# A nanobody interface on the UPF0235 protein of Corticium candelabrum

A histidine lay on an exposed helix of the target, with glutamates about a turn away on either side and a leucine close by. This mixed surface and its neighboring loops and strands formed the site for a designed nanobody (VHH). The target was the UPF0235 protein C15orf40 homolog, isoform X1, from Corticium candelabrum, and the sequence used may represent one domain of it. All structures and binding outcomes described here were computed, and none was measured.

Target sequence: MSKKKKASSSVSEENDVDQSRMPVSELHGSITITVLAKPGAKQTAITEITSDGVSVQIAAPARDGDANAALVAFIAKVLAIRKSDVRLDKGSKSRLKTLSISSDAGLPVATILERLHSEIEKRS

Starting nanobody: QVQLVESGGGLVQPGGSLRLSCAASGFTFGDYLMNWYRQVPGQGLEWVTSILWKHGGIYADSVKGRFTVSRDNPKSTVSLQMNSLKPEDTGVYYCMAQSKRTRSVKHWGQGTQVTVSS

Residues were numbered sequentially along each chain, without an antibody numbering scheme. In the starting model, binder L33 of CDR1 and L52, H55 and I58 of CDR2 lay against the target helix, which included A110, L113, E114, H117 and E121. In CDR3, K100 formed a salt bridge with target E114, while R103 and S104 reached target E26. Framework W47 rested on target R21, M22 and S51. Each trial introduced mutations into the best design so far, called the reference, and was compared with it.

## The helix face and target M22

In trial 1, L33A+L52E+Q98Y, predicted affinity fell sharply. Binder L33 had packed against target A110 and L113, and L52 against L113, E114 and H117, whereas Q98 in CDR3 had only grazed M22, V109 and A110. The variant could not be placed reliably on the target. Trimming one leucine and putting a carboxylate near E114 in place of the other plausibly spoiled the nonpolar contact, although the effects were not separable.

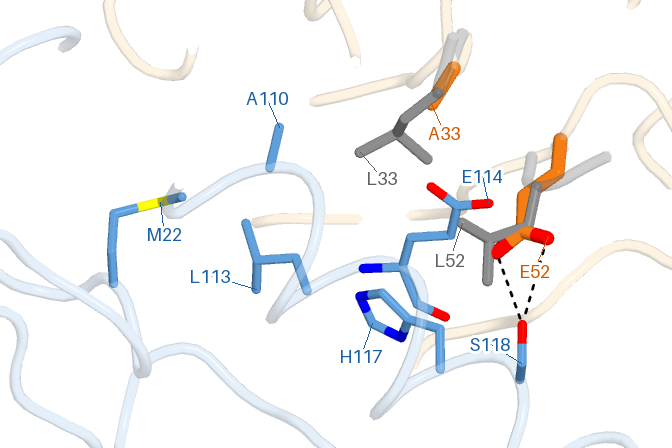
Binder L52E and L33A near target A110, L113, E114 and H117, with old side chains in gray, new ones in orange and target residues in blue. The close-ups each come from a single predicted structure, whose polar contacts are dashed; only those that persist from model to model count as bonds in the text.

The variant of trial 2, N35S+S50E+H55E, was predicted to bind much worse and had no dependable pose. Binder N35 and S50 had been at the margin of target M22, while H55 had lain against H117 and E121 and hydrogen-bonded to S118 and E121. A glutamate at 55 would probably be repelled by that acidic stretch, and one at 50 would bring charge near the methionine.

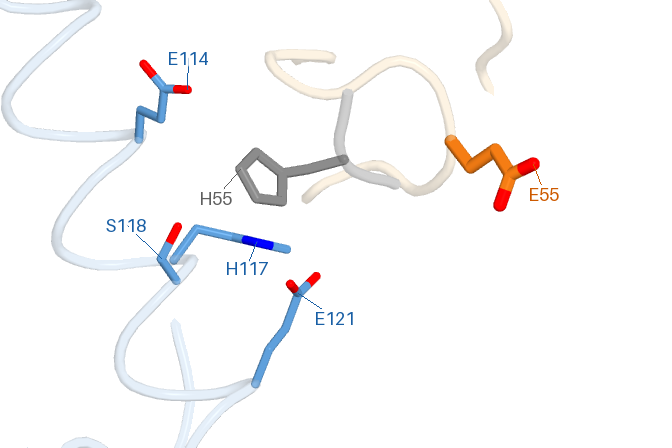
Binder H55E near target E114, H117, S118 and E121, with the variant laid onto the earlier pose.

Trial 3 combined S50N+Q98P+R103L and gave a far poorer predicted binder, again without a trustworthy placement. Binder R103 had made a salt bridge with target E26, hydrogen-bonded to the G29 backbone and packed against I31, L107 and P108. Leucine could not make those polar bonds, but proline at 98 might equally have distorted the base of CDR3, and the change at 50, near M22, was not tested separately.

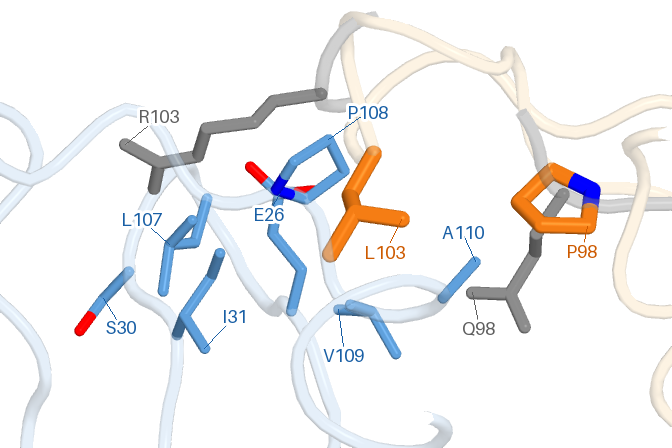
Binder R103L and Q98P near target E26, I31, L107, P108, V109 and A110, with the variant laid onto the earlier pose.

With L33K+S99T in trial 4, predicted affinity decreased greatly and the binding mode became uncertain. Binder S99 in CDR3 had only brushed target P108 and A110, and threonine was a modest change. The likelier cause was lysine at 33, which brought a charge to the nonpolar A110 and L113.

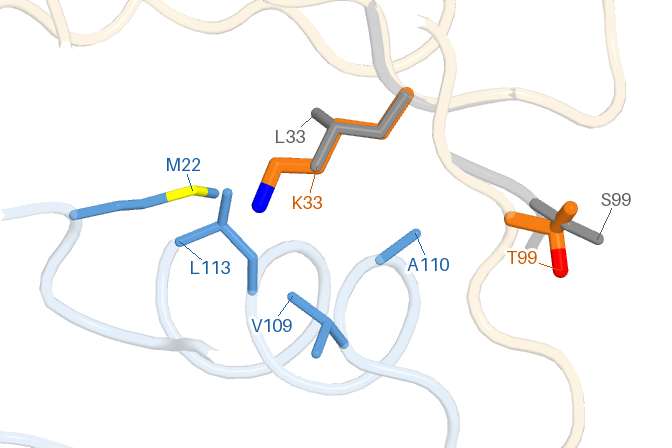
Binder L33K and S99T near target M22, V109, A110 and L113, with the variant laid onto the earlier pose.

Trial 5 made the single mutation N35F, and predicted affinity fell steeply. Binder N35 had scarcely reached target M22, yet replacing it left no credible complex, so lost contacts did not explain the result. This position usually lies against the body of a nanobody, where a phenyl ring may have crowded its neighbors.

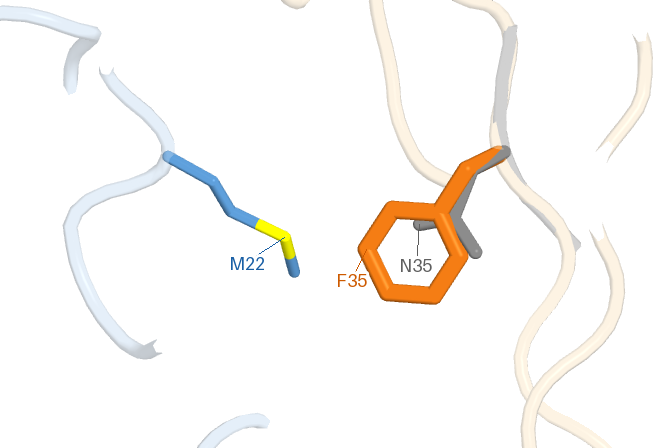
Binder N35F near target M22, with the variant laid onto the earlier pose.

N35W+Y59F+Q98L, in trial 6, was predicted to bind far worse, and its pose was unresolved. All the replaced residues had been peripheral, including Y59 of CDR2 beside target I49, T50 and S51. Given trial 5, another large ring at 35 could have accounted for the loss, which left the other mutations unjudged. The starting design remained the reference.

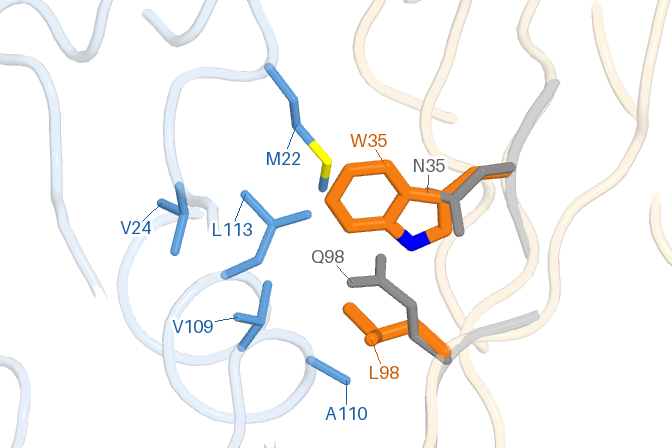
Binder Q98L and N35W near target M22, V24, V109, A110 and L113, with the variant laid onto the earlier pose.

## The edges of the site at target E26 and H117

In trial 7, S99K+S104N lowered predicted affinity. Binder S104 had hydrogen-bonded to target E26 through both backbone and side chain, whereas asparagine hardly reached it. Lysine at 99 stayed as remote from target P108 and A110 as serine had been. The lost bonds offered the simplest explanation, and added packing of binder K100 against E114 apparently did not compensate.

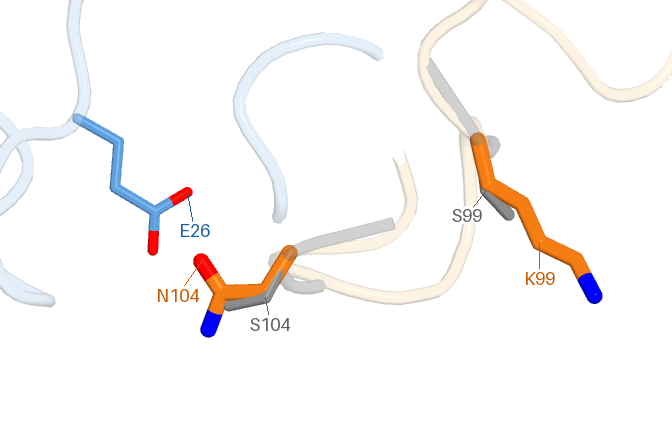
Binder S99K and S104N with target E26, the old binder laid onto the new pose.

Trial 8 introduced H55W alone, and predicted affinity rose greatly. Tryptophan gave up the histidine's hydrogen bonds to target S118 and E121 and packed against E114 and H117. Elsewhere, binder Y59 gained a backbone hydrogen bond to target S51, and L52 lost its packing against E114. The broad indole probably covered the histidine ring and the aliphatic part of the glutamate well enough to outweigh exposed hydrogen bonds, for which water competes. This design became the reference.

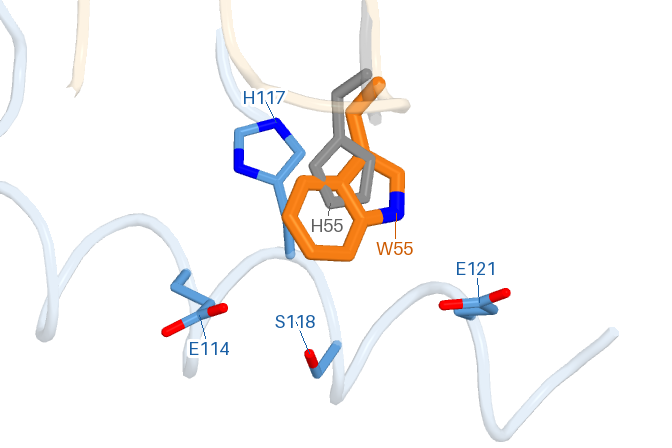
Binder H55W near target E114, H117, S118 and E121, the old binder laid onto the new pose.

The variant of trial 9, L52F+R101T+R103I, was a better predicted binder. Phenylalanine at 52 kept target L113 and H117 and restored contact with E114, while position 101 in CDR3 remained marginal to P108. Isoleucine at 103 packed against target G106 and P108, without the arginine's polar bonds, including the E26 salt bridge.

The pose also shifted. Binder W47 left target R21, packed against P23 and T50 and formed a hydrogen bond between its backbone and that of S20, while binder W53 left A110 and E114. Fuller coverage of the helix and the reseated framework might both have helped, so no single mutation could be credited. All three were carried forward.

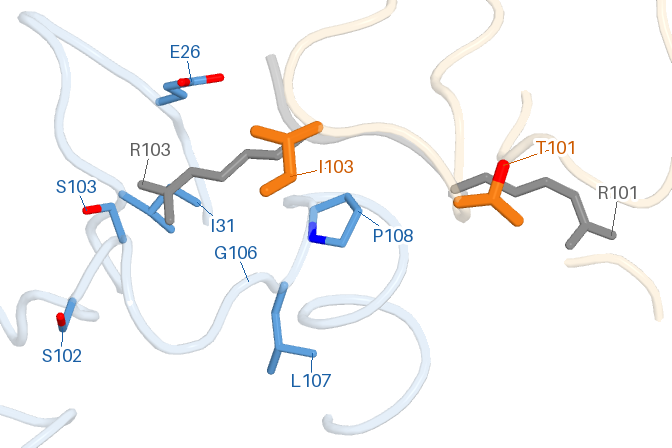
Binder R103I and R101T near target E26, I31, G106, L107 and P108.

## CDR3 at the start of the helix

For Q98D+K100Y+I103P in trial 10, predicted affinity dropped heavily and no reliable pose emerged. In the reference, binder Q98 had packed against target V109 and A110, K100 had covered A110 and paired with E114, and I103 had rested on G106 and P108. A carboxylate against a nonpolar patch, a lost salt bridge and a stiffened loop were all possible causes.

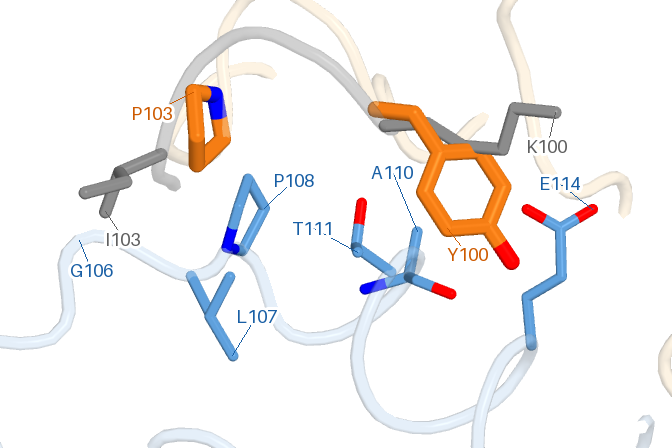
Binder K100Y and I103P near target G106, P108, A110, T111 and E114, with the variant laid onto the earlier pose.

Trial 11, Q98L+K100Y, increased predicted affinity. Leucine at 98 met the same target residues as glutamine, V109 and A110, with a side chain better matched to their nonpolar character. Tyrosine at 100 retained the A110 contact and the backbone hydrogen bond to T111, and it packed against E114 in place of the salt bridge. That bridge was therefore dispensable here, which shifted suspicion in trial 10 toward the other mutations. The pair entered the reference, their individual shares unknown.

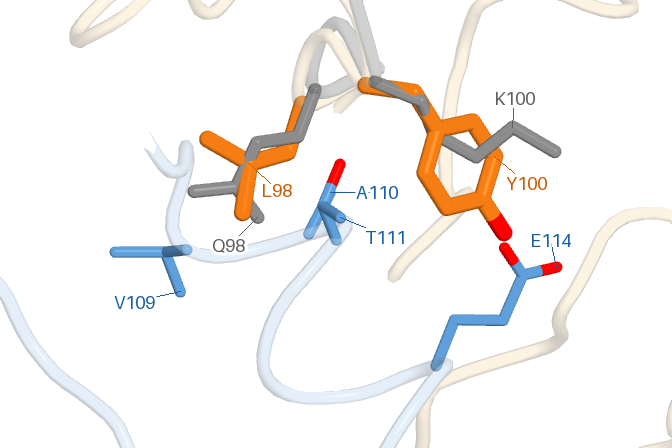
Binder K100Y and Q98L near target V109, A110, T111 and E114.

## CDR2 and the outer part of CDR3

In trial 12, S50F+T102Y+S104K was predicted to bind worse. Phenylalanine at binder position 50 gained packing against target M22 and L113, and Y100 gained T111, but the pose moved and W47 lost its contacts with S20, P23 and T50. Lysine at 104 lost the E26 hydrogen bond and found no stable partner despite its complementary charge, while position 102 stayed on the fringe of P108. The new packing seemed insufficient to repay these losses.

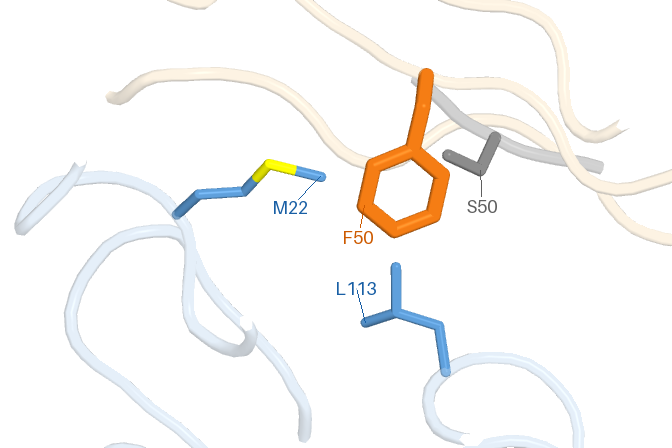
Binder S50F near target M22 and L113.

Predicted affinity decreased sharply in trial 13, with S50R+W55R+S104P, and the complex could not be modelled with confidence. Binder W55 had by then spanned target E114, H117, S118 and E121, with a backbone hydrogen bond to H117. Arginine might have suited the glutamates, but it lacked the indole's broad surface. The variant also put charge near target M22 and removed the serine that bonded to E26, so the cause remained open.

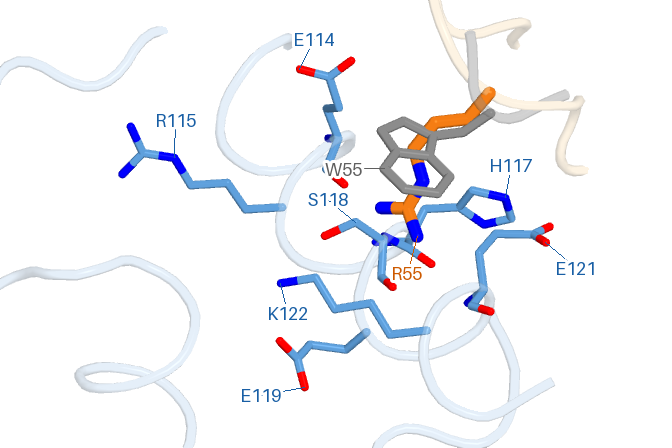
Binder W55R near target E114, H117, S118 and E121, with the variant laid onto the earlier pose.

The single mutation I103L in trial 14 left predicted affinity essentially unchanged. Leucine kept target G106 and P108 and added L107, while binder W55 lost its backbone bond to H117. This loop appeared to accept either aliphatic shape, and the reference kept isoleucine.

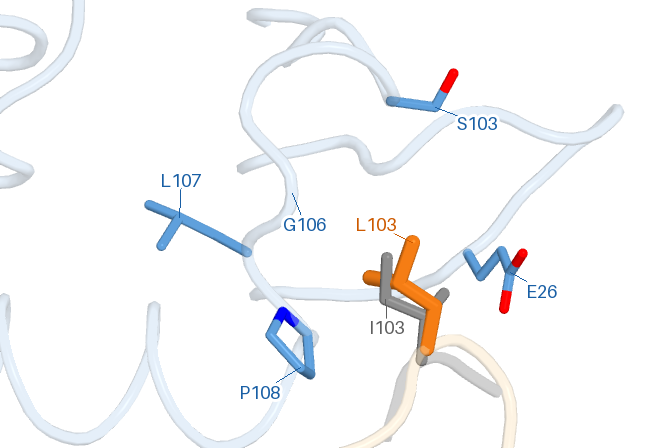
Binder I103L near target E26, G106, L107 and P108.

Trial 15, F52V+I58G+Y100M, produced a much poorer predicted binder. Valine at 52 retained only target E114, losing L113 and H117, and glycine at 58 lost H117 and barely reached I49. Methionine at 100 reproduced the tyrosine's contacts, which pointed to the truncations in CDR2. In the shifted pose binder L33 gained L113, but W55 and framework D61 lost hydrogen bonds to target H117 and T50, respectively.

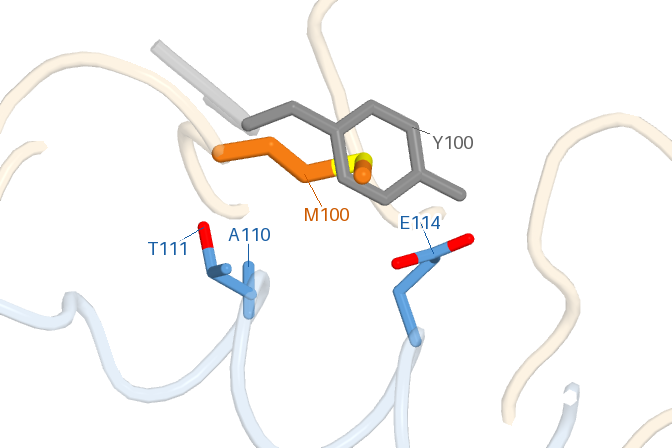
Binder Y100M near target A110, T111 and E114.

With F52A+L98G in trial 16, predicted affinity fell markedly. Alanine at 52 merely grazed target E114, and glycine at 98 only skimmed A110, leaving V109 and L113 without these partners. Binder W55 exchanged its backbone bond to H117 for a hydrogen bond to E114, and W47 and I58 lost packing against target T50 and I49, respectively. The loss of nonpolar bulk probably loosened the wider interface.

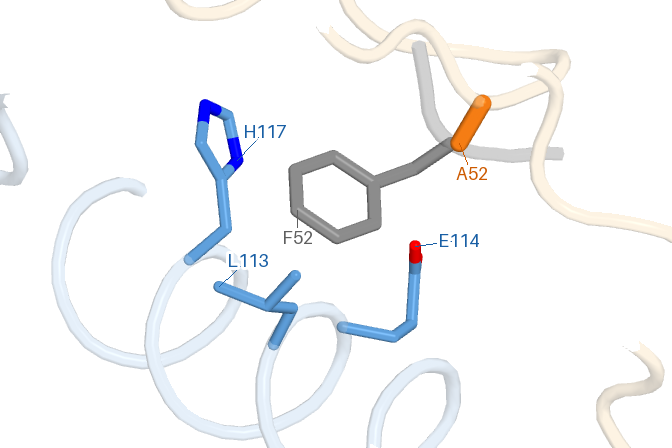
Binder F52A near target L113, E114 and H117.

Trial 17 tested I103P alone, and predicted affinity stayed about the same. Proline kept the contact with target P108 and gave up G106. Its tolerance here, together with the outcome of trial 11, made Q98D the most likely cause of the loss in trial 10, although that mutation was never isolated. The reference was retained.

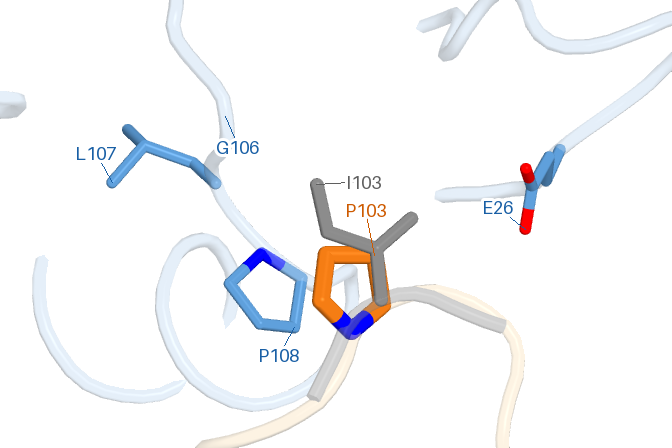
Binder I103P near target E26, G106, L107 and P108.

## The whole interface

The best design was that of trial 11, which carried L52F+H55W+Q98L+K100Y+R101T+R103I. It was predicted to bind far better than the starting nanobody, with a confidently modelled interface.

Final sequence: QVQLVESGGGLVQPGGSLRLSCAASGFTFGDYLMNWYRQVPGQGLEWVTSIFWKWGGIYADSVKGRFTVSRDNPKSTVSLQMNSLKPEDTGVYYCMALSYTTISVKHWGQGTQVTVSS

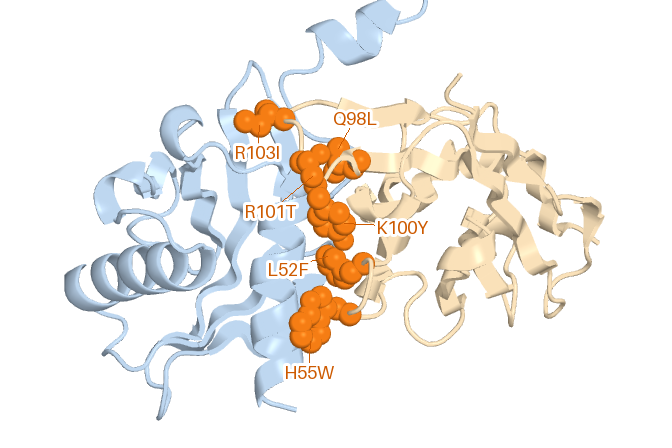
The final complex, with the target in pale blue, the binder in pale orange and side chains that differ from the start as orange spheres.

## What the target asks of a binder

The predictions favored broad, uncharged side chains over the target helix from V109 to E121, despite its glutamates. Tryptophan at binder position 55, against E114 and H117, had the clearest support. It was accompanied by phenylalanine at 52 over L113 and H117, leucines at 33 and 98 at the nonpolar start of the helix, tyrosine at 100 across A110 and E114, and isoleucine at 58 against I49 and H117. At the periphery, the models favored keeping binder W47 on the target loop from S20 to P23, K64 paired with E48, and a small serine at 104 bonded to E26. Position 103 accepted isoleucine, leucine or proline against target P108.

The predictions argued against large rings at binder position 35. With less certainty, because the mutations came in groups, they also disfavored truncating 33, 52, 58 or 98, replacing serine at 50 or 104, and placing charge at 33, 52, 55 or 98.